Effects of mutations on a minibinder against a COQ10 START domain protein

The target was the coenzyme Q-binding protein COQ10 START domain-containing protein from Bdellovibrionota.

Target sequence: MASATKTVTMKAPAEKIYQVLRDYEAYSEFMDGVTSVKVISESGNETKAEYSINMIKKFSYVLNLVHEENKSIKWSFVEGDIFSVNSGSWELSDNGDGTTEVVYSVEVDIKVRMMGAGMITKKLTEVQLPILLNSVEKRAQNL

Starting minibinder: MSDKEIRKAIRELQRPFEKLVHKLVNLLVDFGDSIGQYPNDPSAIRHRKRLSRALIKTFDQAMAIQKQVNALEAML

Predicted complex (target, then binder):
């Protein structure tokens, strides 16, 4: 089990950051390792989306995402490759000065039981997190 | 094979697995450092492609050990 919480101030308004995060099918345009995201269904503020990634290997999985406009996106694992747990959240608090406090939380576990496997998940998360946050900020600044 | 022999075989796979995990972690560190310092440098991009191939190979070797463990566990 690996988990991380990161708080950053992004130089963009919450509305623009939310627009980036909520446009799930556009993720392959700016997130390295994401090959595609396909929206399977939507109902109210819930979306089921299939993610295809190619970081170490090709994996596909489905997340359920619940959004609150301009405030948060939360997700949980539905089914798919490699993961036993995949959940987290984006929480946005607009500072009113063109910047936003962003709290990103993630919890991940993989279907590998050998002792030490958690170190893979932990290190991958640590490497990817700064890249992810920078990509979101840059995209939001160019909207 | 007895249950005792099966369990011993599983235990003997732990050290090779841990070595592969250590190698994988080191490759991830190198990859992250390269991205952080030289995100757009052509030489660093080529280096990261080599790291990616090593990551794939090392991950496959670790997963092969997990498959061996799964097969042994199915005999219990």

All structures and binding outcomes described here were predicted computationally, and none was measured.

(1) The Gln14Met mutant was predicted to show weaker binding than the starting sequence, which remained the working design. The mutation replaced a polar amide in helix 1 with a hydrophobic thioether. Neither binder could be placed reliably on the target, so no contact could account for the decline.

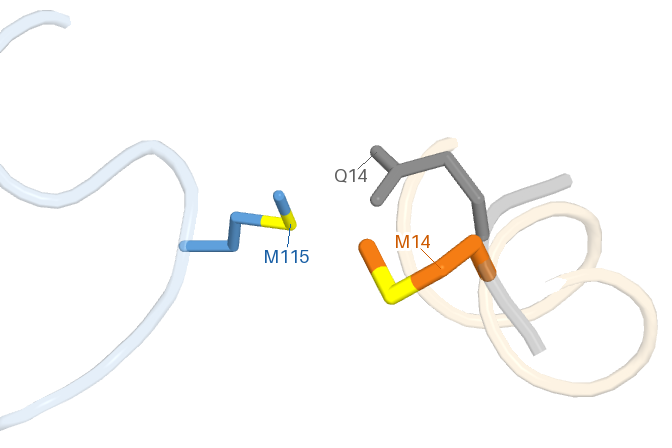
Gln14Met near target Met115, with the old binder laid onto the new pose, the old side chain in gray, the new one in orange and the target in blue. Here and below, any dashes link polar atoms that lie close in one sampled model; the text follows the consensus of the predictions, so the two can differ.

(2) For predicted binding, Gly32Met was detrimental, and it was not retained. It added a long, flexible side chain at a helix 1 position that had carried none. The binding mode remained uncertain, which left the cause unresolved.

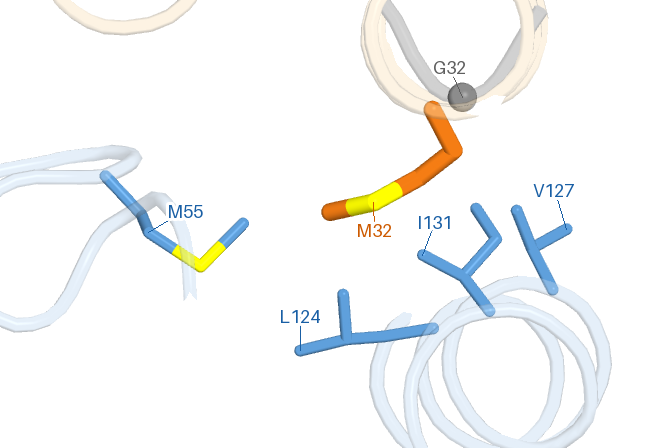
Gly32Met with target Met55, Leu124, Val127 and Ile131, the old binder superimposed on the new pose.

(3) With Phe17Gln/Val25Ala/Phe59Trp/Glu73Arg, binding was expected to be about on par with the working design, which was kept. The mutations reduced hydrophobic bulk in helix 1, while enlarging an aromatic ring and reversing a charge in helix 2. Without a dependable pose, the result said little about any one of them.

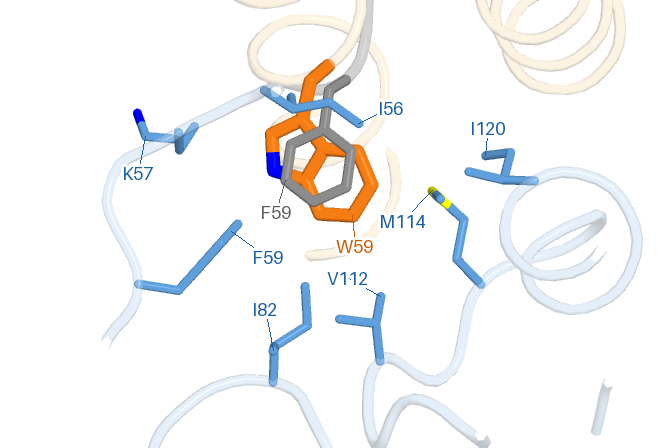
Binder mutation Phe59Trp among target residues including Ile56, Phe59, Ile82 and Val112.

(4) Ile56Glu made the minibinder bind far better in the prediction, and this mutant became the working design. A well-defined complex appeared, in which Glu56 of binder helix 2 lay against target Lys57. Glutamate plausibly suited this loop because its methylene groups could rest along the lysine while presenting a complementary charge, although no salt bridge was modelled between them.

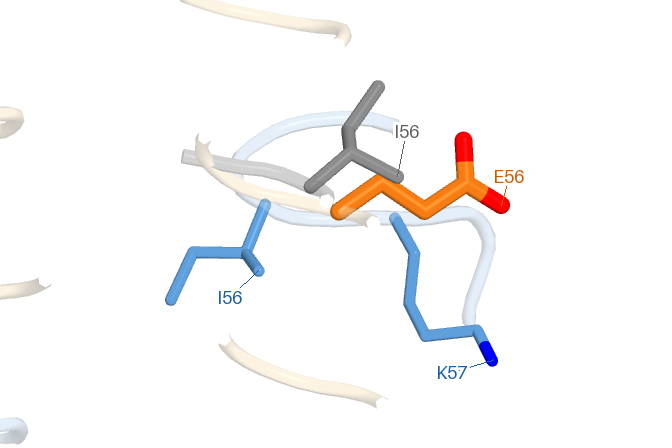
Binder mutation Ile56Glu beside target Ile56 and Lys57.

(5) The Phe17Tyr/Val25Asp/Leu28Trp/Gln66His mutant was predicted to bind far more weakly than the working design, and it lost the defined pose. Binder Val25 had contacted target Met119 and Lys123, and Leu28 had met Lys123 and Leu124 on the same target helix. Binder Phe17 and Gln66 had covered target Val112 and Met114, with Gln66 also hydrogen-bonding to that loop's backbone. A buried charge, crowding or lost hydrogen bonds could each have contributed.

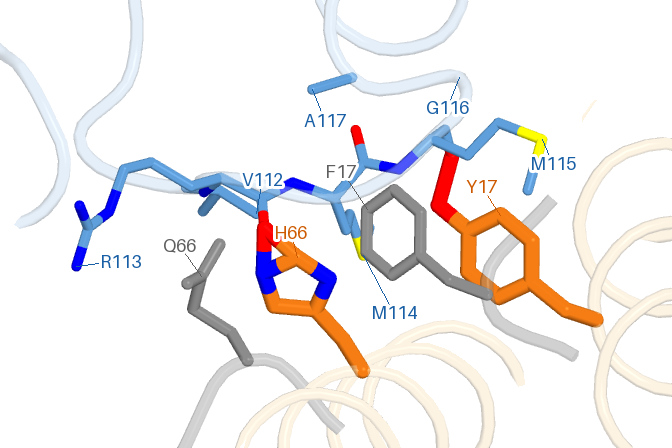
Phe17Tyr/Gln66His along the target segment from Val112 to Ala117.

(6) In terms of computed binding, Ile65Met was highly detrimental. Binder Ile65 had rested against target Met114, whereas methionine found no lasting partner. Binder Gln14 also lost its hydrogen bond to the backbone of target Met115, and binder Phe17 shifted from target Val112 and Ala117 to Met115. The compact, branched isoleucine may have helped to keep this loop in register with both binder helices.

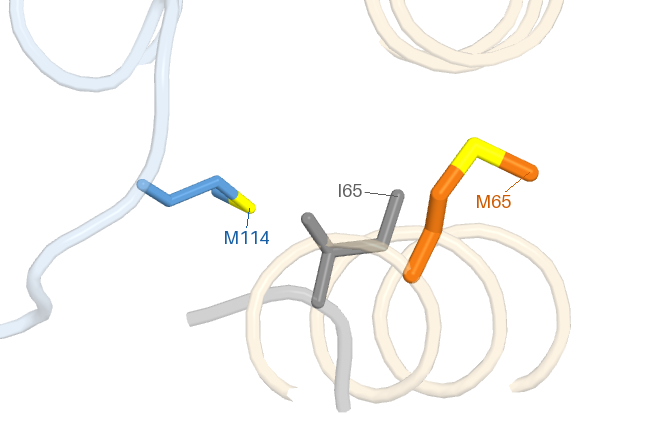
Ile65Met next to target Met114.

(7) Val29Gln gave a complex expected to be tighter than that of the working design, and it was carried forward. In helix 1, valine had simply touched target Lys123, while glutamine formed a hydrogen bond with it. Binder Leu55 also gained contact with target Ile56. The longer, polar side chain probably offered a better match for the amino group at the lysine tip.

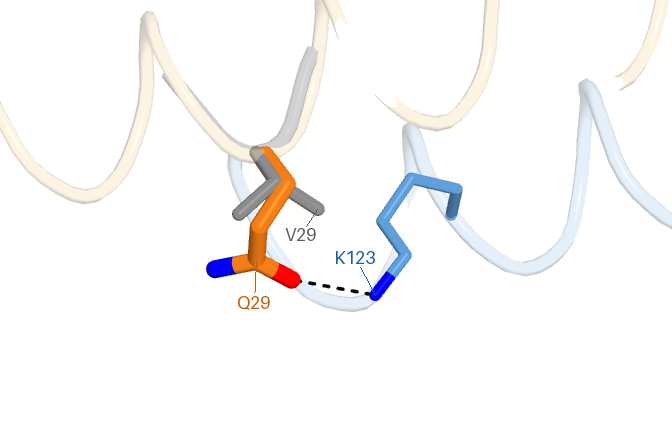
Val29Gln beside target Lys123.

(8) Glu56Asp made the design bind worse in the model. In place of the glutamate's packing against target Lys57, aspartate formed a salt bridge to it, along with a main-chain hydrogen bond to target Ile56. Binder Leu28 and Asp60 gained packing against target Ile56 and Lys57, respectively. These apparent gains did not explain the decline, and the longer glutamate was retained.

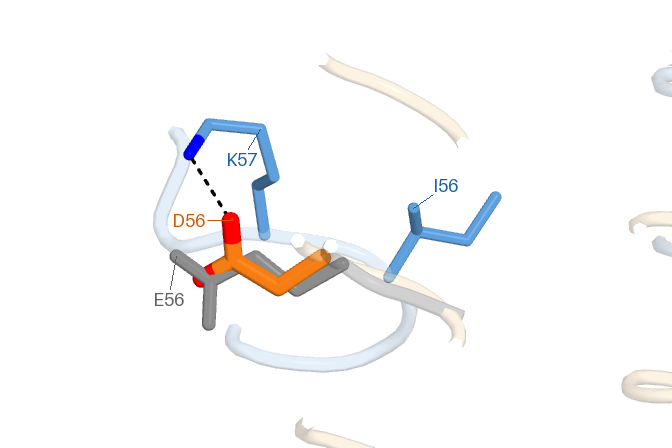
Binder mutation Glu56Asp with target Ile56 and Lys57.

(9) The Glu18Asp mutant was predicted to bind about as well as the working design and was not adopted. Either acidic residue only grazed target Met115 from helix 1. Shortening the side chain presumably mattered little because a carboxylate offered little to this nonpolar neighbor at either length.

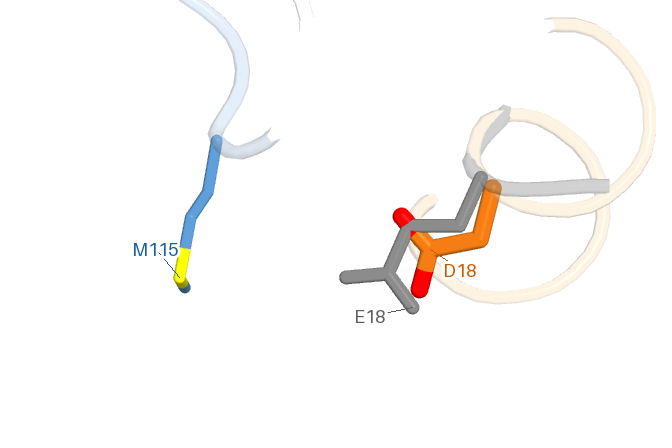
Glu18Asp near target Met115.

(10) As far as modelled binding went, Gln29Leu was unfavorable. The hydrogen bond to target Lys123 disappeared, leucine made no persistent contact, and binder Leu55 drew away from target Ile56. Since both valine and leucine fared worse than glutamine, the advantage at this position appeared to come from hydrogen bonding more than from size.

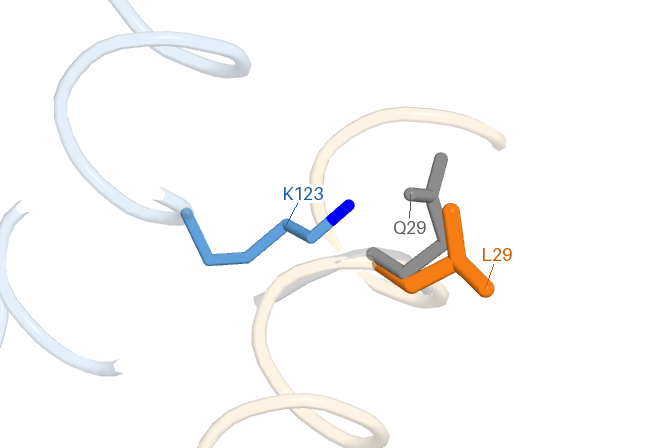
Gln29Leu alongside target Lys123.

(11) With Phe17Arg/Leu28Lys/Gln29Leu/Asn70Lys, binding was expected to be far looser than with the working design, and no reliable pose remained. Positive charges replaced binder Phe17 and Leu28, which had made nonpolar contacts with the target's Met114 loop and Leu124 helix. The amides of binder Gln29 and Asn70, previously hydrogen-bonded to target Lys123 and Arg113, were also removed. Repulsion from those basic residues may have compounded the lost packing.

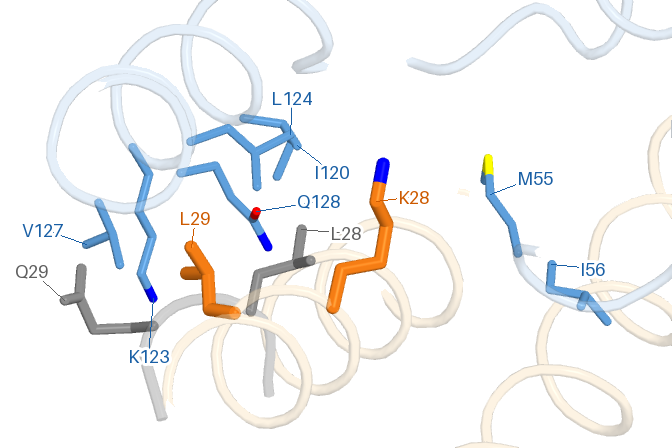
Leu28Lys/Gln29Leu with target residues including Ile56, Ile120, Lys123 and Leu124.

(12) Phe59Leu worsened the minibinder's predicted binding. From helix 2, binder Phe59 had occupied a largely hydrophobic patch formed by target Ile56, Lys57, Phe59 and Ile82, and leucine no longer reached Ile82. Binder Met63 picked up that contact but left target Val112, while binder Leu55 and Gln66 also lost packing. The smaller side chain probably underfilled the site.

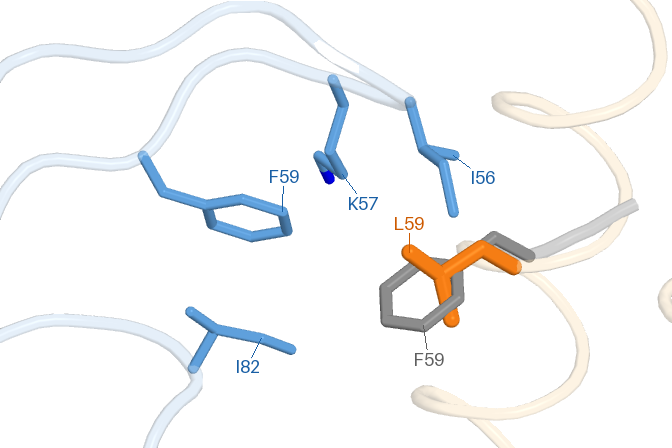
Binder mutation Phe59Leu with target Ile56, Lys57, Phe59 and Ile82.

(13) The Gln14Asn/Glu18Arg/Leu24Lys/Asp60Asn mutant was predicted to show much weaker binding than the working design, and its placement became uncertain. Binder Gln14 had hydrogen-bonded to the backbone of target Met115, a residue that Glu18 only brushed. Binder Leu24 had contacted target Ile120, and binder Asp60 had formed a salt bridge with target Lys57. Placing lysine against a hydrophobic surface and neutralizing the aspartate were both plausible costs, but neither was tested alone.

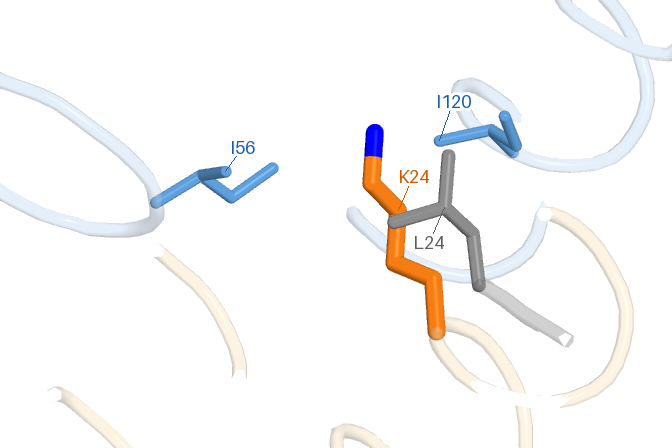
Leu24Lys with target Ile56 and Ile120.

(14) For computed affinity, Val69Met was strongly detrimental. Valine in helix 2 had touched target Met114, but methionine held no stable contact. As with Ile65Met, binder Gln14 lost its hydrogen bond and Phe17 moved onto target Met115. New contacts from binder Gln66 to target Arg113 and Met115 evidently did not compensate. The parallel suggested that short, β-branched residues at positions 65 and 69 seated this loop better than methionine did.

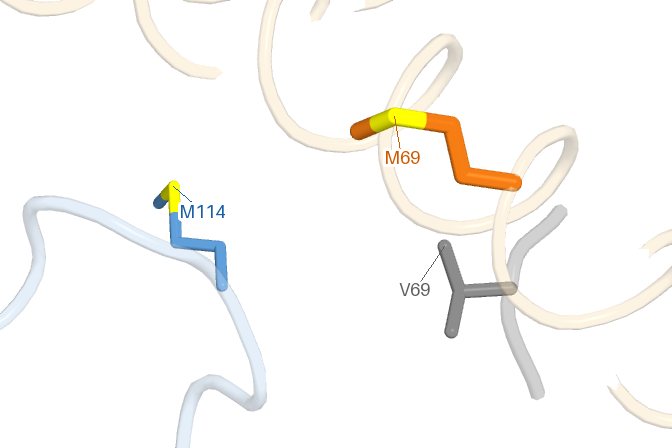
Val69Met next to target Met114.

(15) Leu28Val/Phe31His/Ser52Glu/Glu56Met gave a complex expected to be looser than that of the working design. Binder Val28 kept contact with target Lys123 and Leu124 and added Val127, while His31 lost the phenylalanine's marginal contact with target Asp32. Binder position 52 still only skimmed target Ile56. Binder Met56 and Asp60 lay against target Lys57, but binder Phe59 lost target Ile82. The cause could not be isolated, though the surviving pose suggested that a charge at position 56 was not essential for docking.

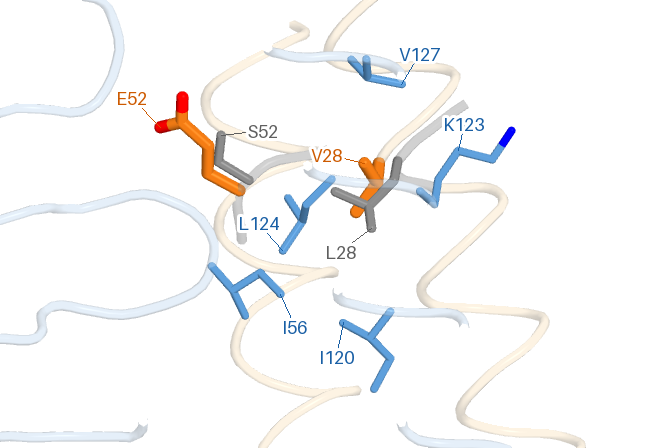
Leu28Val/Ser52Glu with target Ile56, Ile120, Lys123, Leu124 and Val127.

(16) Phe17Gln/Glu18Met/Phe31Lys/Phe59Trp improved predicted binding, and the mutant became the working design. Binder Trp59 kept the phenylalanine's contacts and extended to target Ile110, Val112 and Ile120, consistent with fuller occupation of the hydrophobic patch. Binder Met18 settled against target Met115 and Gly116, and binder Lys31 hydrogen-bonded to the backbone of target Asn54 and Met55. In exchange, binder Gln17 retained only target Met114, binder Ile65 lost its packing there, and hydrogen bonds from Gln14 to target Met115 and from Gln66 to target Met114 disappeared. No single mutation could be credited. Phe17Gln and Phe59Trp had also been part of the neutral third mutant, so any benefit from them may have depended on the surrounding sequence.

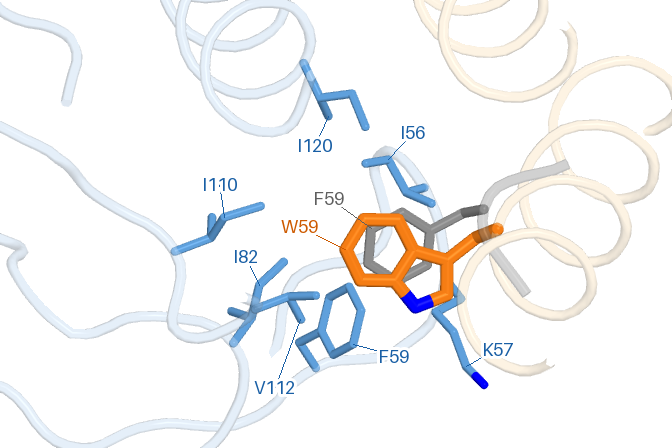
Binder mutation Phe59Trp among target Ile56, Lys57, Phe59, Ile82, Ile110, Val112 and Ile120.

(17) The Gln17Asp/Met18Val/Leu55Gln/Glu56Asp mutant was predicted to bind more weakly than the new working design. Binder Asp17 shifted from target Met114 to Met115, Val18 no longer reached target Gly116, and Gln55 put a polar group against target Ile56. Binder Asp56 again formed a salt bridge with target Lys57. Some packing was gained elsewhere, but binder Lys31 lost its hydrogen bonds and Val21 left target Met119. The decline agreed with that of Glu56Asp alone, although the other mutations may have contributed.

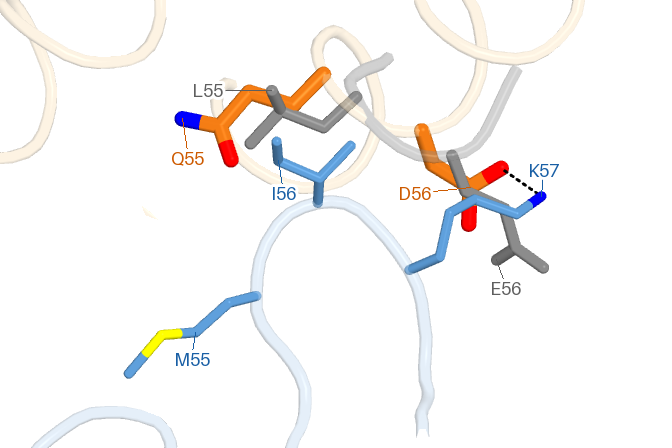
Binder mutations Leu55Gln/Glu56Asp beside target Met55, Ile56 and Lys57.

(18) With respect to modelled binding, Leu24His was roughly neutral, and leucine was kept. Histidine preserved the contact with target Ile120 and added Ile56, while binder Val25 and Ala62 gained target Ile120 and Met114, respectively. These gains may have been offset as binder Leu28 left target Ile56 and Lys31 lost its hydrogen bonds to the target backbone.

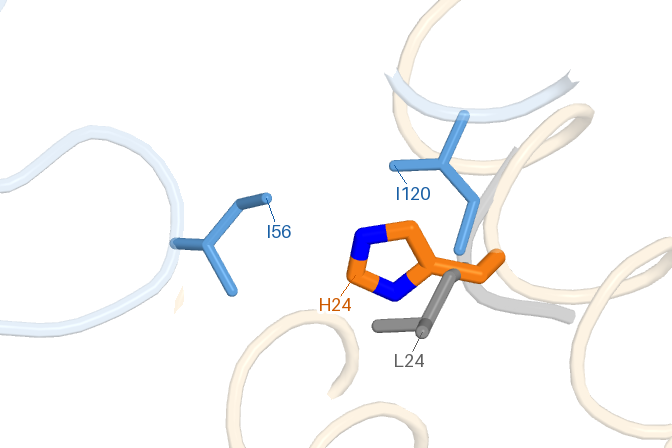
Leu24His near target Ile56 and Ile120.

The best design overall was mutant 16, which carried Phe17Gln/Glu18Met/Val29Gln/Phe31Lys/Ile56Glu/Phe59Trp. It had a confidently modelled interface and was predicted to bind far better than the starting minibinder.

Final sequence: MSDKEIRKAIRELQRPQMKLVHKLVNLLQDKGDSIGQYPNDPSAIRHRKRLSRALEKTWDQAMAIQKQVNALEAML

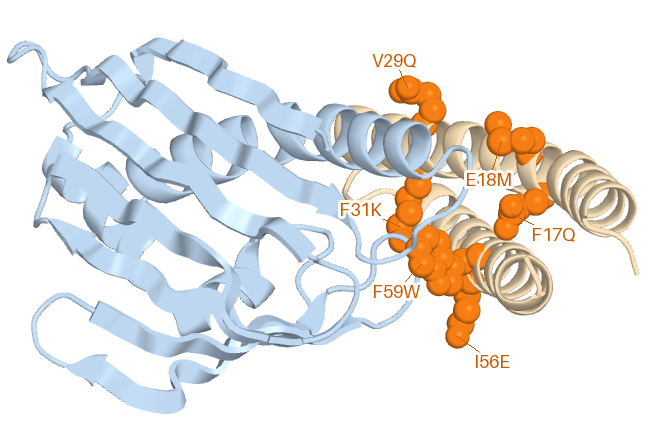
The final complex, with the target in pale blue, the binder in pale orange and the side chains that differ from the start as orange spheres.

Taken together, the predictions favored a hydrophobic center bordered by specific polar contacts. In binder helix 2, this meant a large aromatic residue at position 59 for the patch around target Ile82, with Glu56 and Asp60 beside target Lys57. In helix 1, nonpolar Val21, Leu24, Val25 and Leu28 covered the target helix from Met119 to Leu124, although histidine was tolerated at position 24, and glutamine at position 29 supplied a hydrogen bond to target Lys123. The target loop around Met114 was held by binder Gln14, Gln17, Met18, Met63 and Gln66, while binder Lys31 reached the backbone of target Asn54 and Met55. Gln17, Met18, Lys31 and Trp59 were supported only as a group.

The predictions disfavored methionine at binder positions 65 and 69, leucine at 59, valine or leucine at 29, and isoleucine or aspartate at 56. They also weighed heavily against combinations that put a charge at binder position 24, 25 or 28, facing the target helix.